# Reading substitutions in a minibinder against a DUF3515 domain-containing protein

The target is a DUF3515 domain-containing protein.

Target sequence: MHHRPRLIALAGLLAGAGTLSACSSSVDVSVADKASSPWCAKAAAQWPTTVSGEKSREVSVKSPTVHAWGDPAIIARCGVTSPGATSRQCFGVSGVDWVGTTLSDGMSFVTYGREPAIEVLVPKDYSPEPLVLGAFTKAASAIPQGPHRCSA

Starting binder sequence: SEVEKQYNIMLKEIKKILKGEATEEDYQILLEAAKKIRHHPDFEKIVGKLFRDAIKELGITDFVGLQAAVEAYAKLMRDLEEAAKQ

A model of the two together, with the target as the first chain:
Amino acid sequence: MHHRPRLIALAGLLAGAGTLSACSSSVDVSVADKASSPWCAKAAAQWPTTVSGEKSREVSVKSPTVHAWGDPAIIARCGVTSPGATSRQCFGVSGVDWVGTTLSDGMSFVTYGREPAIEVLVPKDYSPEPLVLGAFTKAASAIPQGPHRCSA
Amino acid sequence: SEVEKQYNIMLKEIKKILKGEATEEDYQILLEAAKKIRHHPDFEKIVGKLFRDAIKELGITDFVGLQAAVEAYAKLMRDLEEAAKQ
Repeated sequence: MHHRPRLIALAGLLAGAGTLSACSSSVDVSVADKASSPWCAKAAAQWPTTVSGEKSREVSVKSPTVHAWGDPAIIARCGVTSPGATSRQCFGVSGVDWVGTTLSDGMSFVTYGREPAIEVLVPKDYSPEPLVLGAFTKAASAIPQGPHRCSA
Repeated sequence: SEVEKQYNIMLKEIKKILKGEATEEDYQILLEAAKKIRHHPDFEKIVGKLFRDAIKELGITDFVGLQAAVEAYAKLMRDLEEAAKQ
């Protein structure tokens, strides 16, 4: 007689519920302590359109001082505390100094010598992670440079 | 193709820059090559790959070498943005 060998194929298609696991499209992040600084409003107005060719994506908070790009996400936050004087990895890029910290899954960079500071979290997928820093020069430069710079 | 030609020109000049062997003329060759393909929808990813390929081919793993690559990449992208305003 008739019949339909259909069930299995349709069930397999519905198992494509992997799209549901991607429903958390927004990046889970918090607003930094000094985000209300007028300097952070100025910095946030200068967030780059793209970072490493990656486009903006949603974050879990409603603040212009937090922004994310790509998957996995590169995350910028304005309003963190500037690091103290240190001999750690200090990158000078286009007149902006950054202190880098190695994480298990990438790197964190925080502007040095500017208050409030900008933090950029870069997944290891974008290695070498410091290559992204130039994209943040305009944002970081909106916050005045103080007297402390990376050591030569 | 045109993209492949400019990619190869850029890779050669980037390697000279990272070795500290590039002249100002070498940089201008790089900048002009980049301008020819800047409209490509994946331009930023292409340039990123160029720098990663150059870093890998030269065996750069130390902080000083990476600093030079970061500076070169940032300068190129800034100069391209400035050129677009003119």

Every structure and outcome here is a computer prediction, with nothing measured in a lab.

## F63E+Q67N

Is F63E+Q67N an upgrade over the starting design, our first baseline? No, it is predicted to be a steep downgrade. In the binder's fourth helix, Phe63 lies against target Gln89, Cys90 and Phe91, while binder Gln67 touches that same Phe91 and hydrogen-bonds to the backbone of target Gly92.

The candidate has no reliable bound position. A charge replacing the ring may spoil the packing, or the shorter asparagine may miss the backbone, but the two effects cannot be separated.

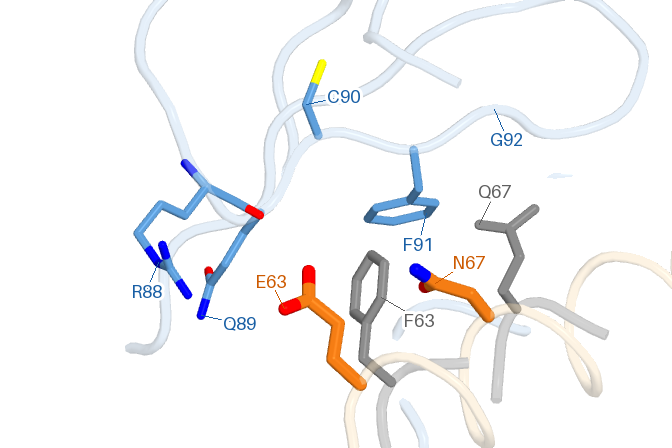
F63E+Q67N, with old side chains in gray, new ones in orange, and target Gln89, Cys90, Phe91 and Gly92 in blue. Here and below, any dashes link polar atoms that lie close in one sampled model; the description keeps to bonds found in a majority of the models.

## F63N+L66F

Does F63N+L66F sacrifice binding strength? Yes, predicted strength falls sharply, and the binder's placement becomes uncertain. Asparagine removes the ring at binder position 63, while phenylalanine adds bulk where binder Leu66 meets target Pro128. Lost packing, crowding or both could be responsible.

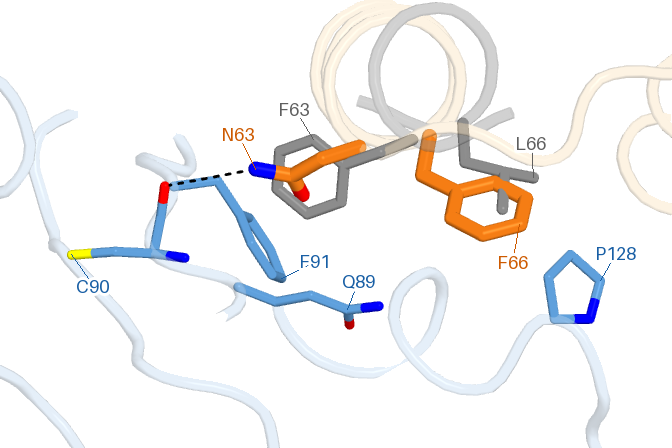
F63N+L66F beside target Gln89, Cys90, Phe91 and Pro128.

## L66F+E71D

Would L66F+E71D disrupt binding? Yes, modelled binding is badly disrupted, with no trustworthy complex to inspect. Binder Phe66 may again crowd target Pro128, and aspartate shortens the side chain that binder Glu71 rests against target Val93. The starting design remains the baseline.

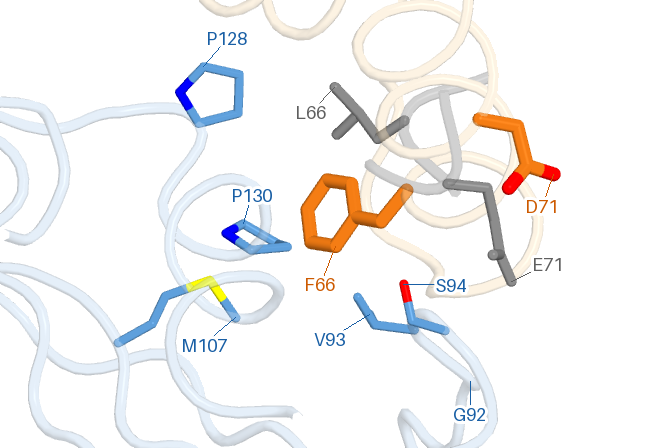
L66F+E71D near target Val93, Ser94, Pro128 and Pro130.

## F63H

What does F63H do to target engagement? Engagement is predicted to be much stronger. Binder His63 keeps the contacts with target Gln89, Cys90 and Phe91 and adds a hydrogen bond to the Cys90 backbone. Binder Gln67 also settles against target Gly92.

Histidine offers a flat ring with polar nitrogens, which plausibly suits a strand with an available backbone group. This candidate becomes the baseline.

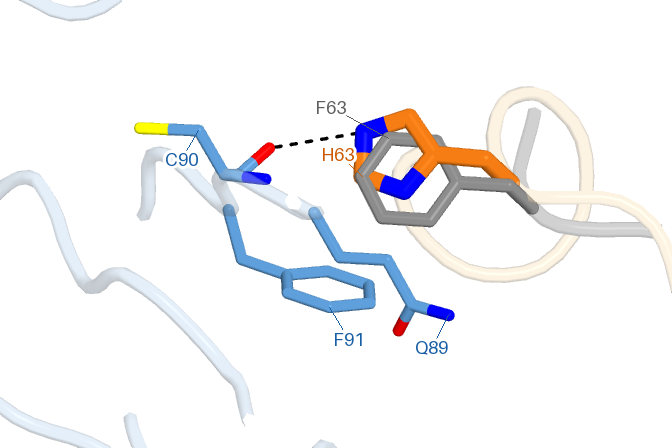
F63H with target Gln89, Cys90 and Phe91.

## R52P

Does R52P give the target a stronger partner than the baseline? No, a weaker one is predicted. In the binder's third helix, Arg52 touches target Ser127 and Pro128, whereas proline touches Pro128 and Leu131. Binder Phe51 gains contact with target Leu131, but binder Glu44 loses its packing against target Ser52. Proline lacks a backbone amide hydrogen and may distort the helix.

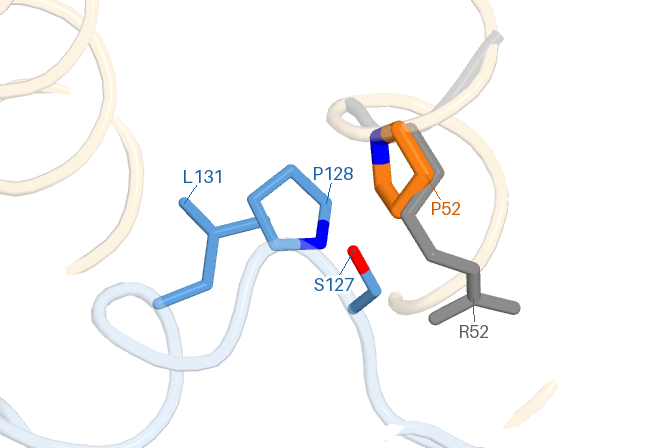
R52P beside target Ser127, Pro128 and Leu131.

## V70A+Y73H

Can you order V70A+Y73H without worrying about losing binding? Going by the prediction, yes: binding should improve. Binder Val70 contacts target Val93, Pro130 and Leu131, and alanine keeps only Pro130. Binder His73 merely grazes target Leu131, where the tyrosine rested.

Meanwhile, binder Phe51 gains contact with that leucine, so smaller side chains may let the helices seat differently. Both substitutions enter the baseline, and neither can take sole credit.

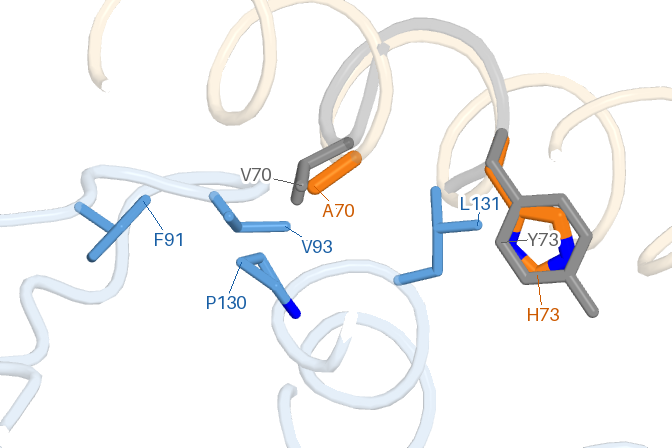
V70A+Y73H among target Phe91, Val93, Pro130 and Leu131.

## A69F+E71D

Is A69F+E71D a step up for binding? No, the prediction is a long step down. Binder Phe69 presses on target Leu131, which alanine hardly reached, and binder Asp71 trades packing on target Val93 for a hydrogen bond to the target's Ser94 backbone. Binder Ile55 loses both target Pro128 and Leu131, suggesting that the new contacts cost more valuable ones.

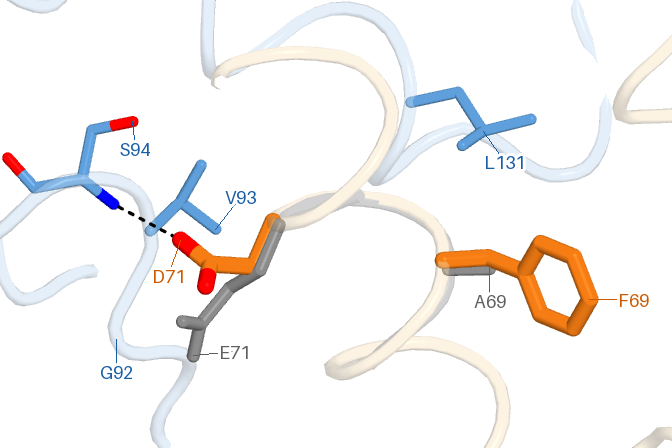
A69F+E71D with target Gly92, Val93, Ser94 and Leu131.

## A69S

Does A69S cost binding strength? No, predicted strength is about the same. Like alanine, binder Ser69 only brushes target Leu131, so a small polar group seems tolerable here. The baseline keeps alanine.

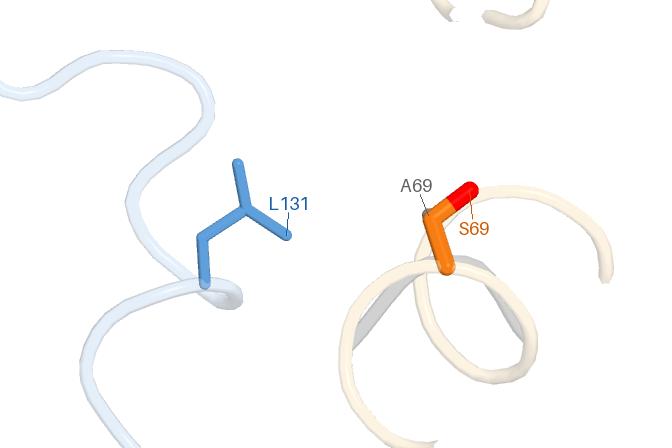
A69S next to target Leu131.

## E44L+A70R

Would E44L+A70R upset binding? Yes, severely, according to the prediction, which yields no dependable arrangement. Binder Glu44 hydrogen-bonds to target Thr50 and the backbone of target Gly53, which a leucine side chain cannot do. Arginine also puts a long, charged group where binder Ala70 meets target Pro130. Either change could hurt.

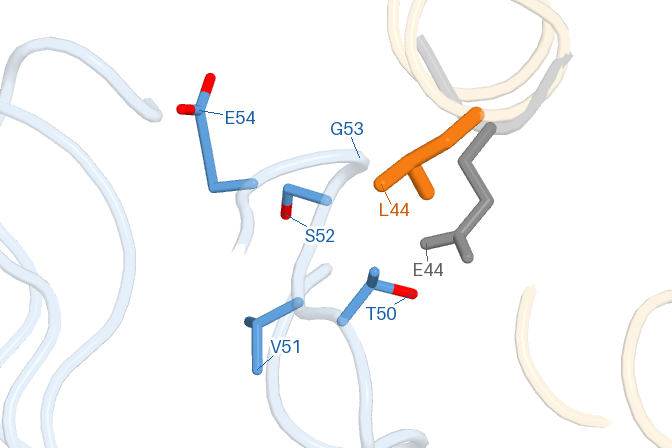
E44L, overlaid on the earlier design's pose, near target Thr50, Ser52 and Gly53.

## R52F+A70L

What consequence would you expect from R52F+A70L? Predicted engagement is far weaker, and the docking is too uncertain to read. Phenylalanine replaces the flexible binder Arg52 beside target Pro128, and leucine enlarges binder Ala70 beside target Pro130. Both are hydrophobic, but their shapes may not fit.

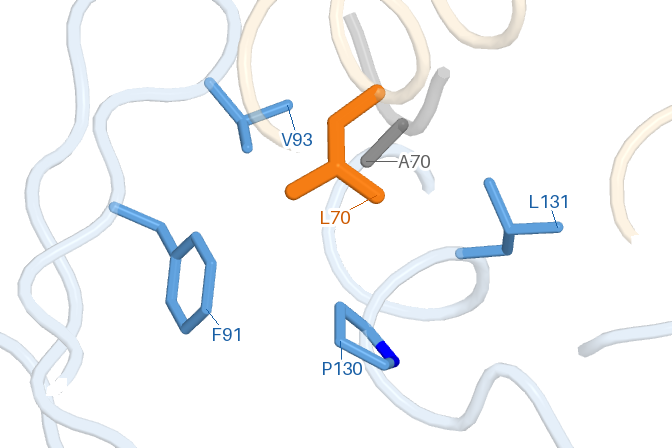
A70L among target Phe91, Val93, Pro130 and Leu131.

## H63F+A70F

Does H63F+A70F make a stronger partner for the target? No, it is modelled as a much weaker one, without a credible bound structure. Restoring binder Phe63 removes the group that bonds to the target's Cys90 backbone, undoing a substitution that helped on its own. Binder Phe70 may add crowding near target Pro130.

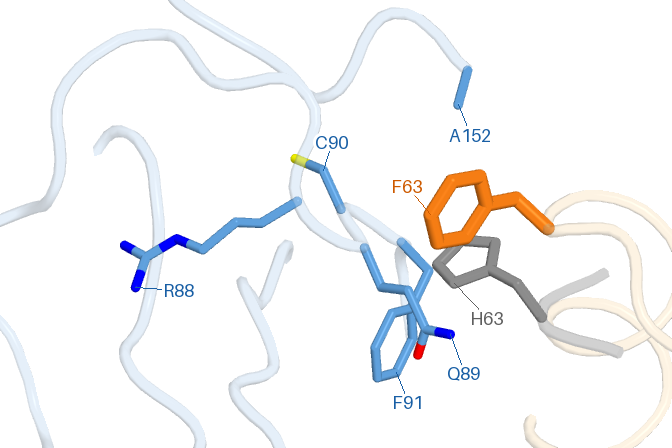
H63F beside target Gln89, Cys90 and Phe91.

## K45Y

Can you adopt K45Y and expect to keep binding? No, predicted binding drops. Binder Lys45 lies against target Gly53 and forms a salt bridge with target Glu54, while tyrosine only skims target Ser52 and Gly53. The missing charge pair is the likely cause.

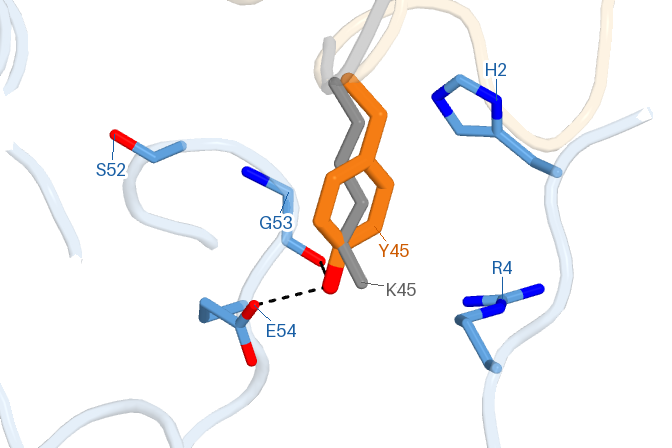
K45Y near target Ser52, Gly53 and Glu54.

## E44Q+A74E

Is E44Q+A74E an upgrade over the baseline? No, it is a large predicted downgrade. Binder Gln44 keeps the hydrogen bond to target Thr50 but loses the one to the target's Gly53 backbone. Binder Ala74 scarcely meets the target, whereas glutamate bonds to target Ser94 and touches target Gly134.

Binder Phe51 and Ala70 also lose their respective contacts with target Leu131 and Pro130. The pair may shift the binder off this hydrophobic patch.

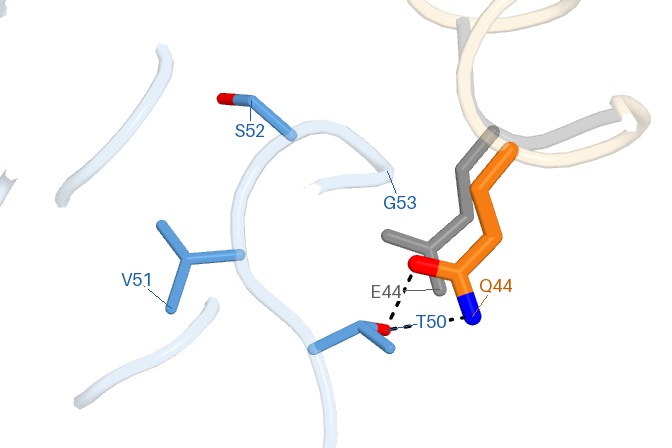
E44Q with target Thr50, Val51, Ser52 and Gly53.

## A74I

Does A74I give up binding strength? Yes, a great deal in the prediction, and the binder cannot be placed with confidence. Binder Ala74 sits just within reach of target Val93, Ser94 and Gly134. That light contact need not mean spare room, and branched isoleucine probably does not fit.

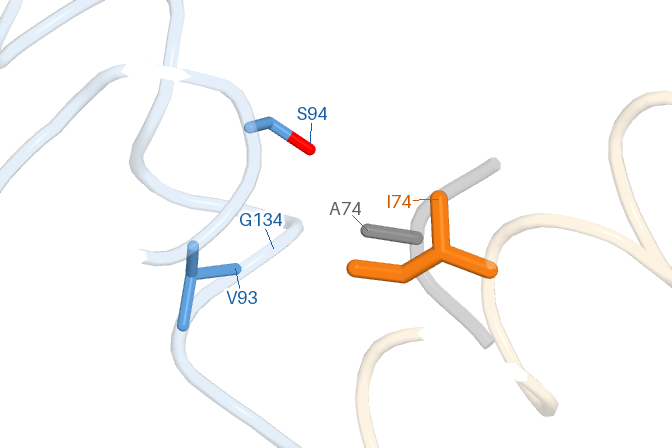
A74I beside target Val93, Ser94 and Gly134.

## E71I

Would E71I disturb binding? Yes, computed binding suffers greatly. Binder Ile71 still touches target Val93, and binder His73 gains contact with target Leu131. However, binder His63 loses both its packing and its hydrogen bond with target Cys90. That loss may account for the drop, though the contacts do not show how isoleucine causes it.

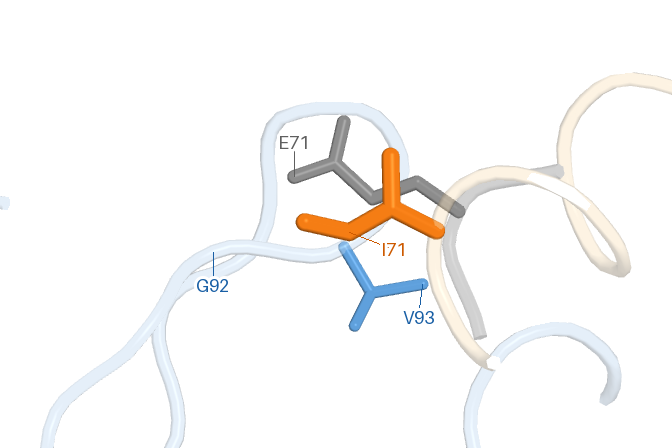
E71I next to target Gly92 and Val93.

## G48V+L50A

How does G48V+L50A affect target engagement? The prediction is stronger engagement. Binder Gly48 has no consistent target contact, but valine reaches both target Ser52 and Leu131. Binder position 50 makes no lasting contact as leucine or alanine.

Valine plausibly fills a gap between a target loop and helix, although an indirect contribution from L50A cannot be excluded. Both substitutions join the baseline.

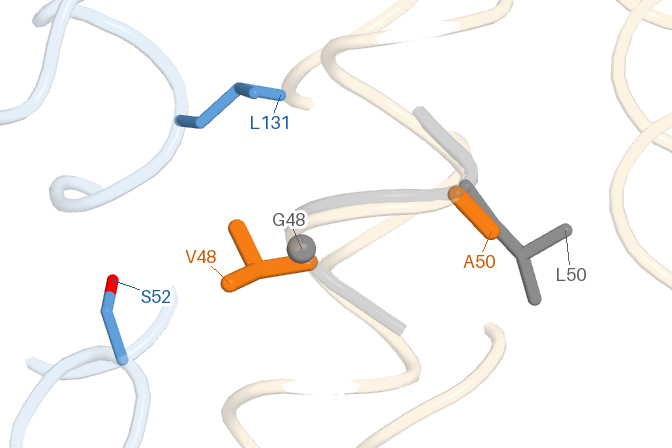
G48V+L50A with target Ser52 and Leu131.

## A70V

Does A70V offer the target a stronger partner? No, a roughly equivalent one is predicted, so alanine stays. Binder Val70 adds target Val93 and Leu131 to its Pro130 contact, and binder His73 gains that leucine too, but binder Glu71 loses its packing on target Val93. These changes may cancel, and they caution against crediting V70A alone for the earlier gain.

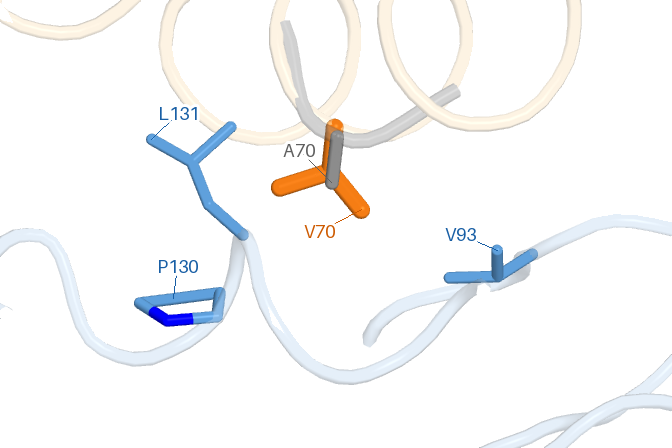
A70V among target Val93, Pro130 and Leu131.

## What the target wants from a binder

The best design carries G48V+L50A+F63H+V70A+Y73H and is predicted to bind far better than the start, with a confidently modelled interface.

Final binder sequence: SEVEKQYNIMLKEIKKILKGEATEEDYQILLEAAKKIRHHPDFEKIVVKAFRDAIKELGITDHVGLQAAAEAHAKLMRDLEEAAKQ

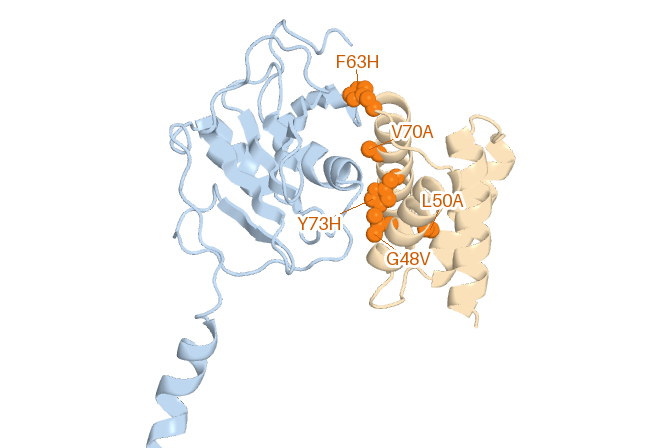
The final complex, with the target in pale blue, the binder in pale orange and side chains that differ from the start as orange spheres.

Along the target's strand, the predictions favor side chains that both pack and hydrogen-bond to backbone: binder His63 at target Cys90, binder Gln67 at target Gly92, and binder Glu71 at target Val93 and neighboring Ser94. Over target Pro128, Pro130 and Leu131, they favor nonpolar packing from binder Val48, Phe51, Ile55 and Leu66, helped by Arg52, with alanine or valine at position 70.

Around this core, they favor polar partners. Binder Glu44 bonds to target Thr50 and Gly53, and binder Lys45 pairs with target Glu54. Binder Arg78 and Glu81 meet target Ser94 and Lys138 respectively, though no candidate varies them.

In the binder, the predictions argue against proline at 52, tyrosine at 45 and isoleucine at 71 or 74. Larger side chains at 66, 69 and 70 also look risky, although that evidence comes only from paired substitutions.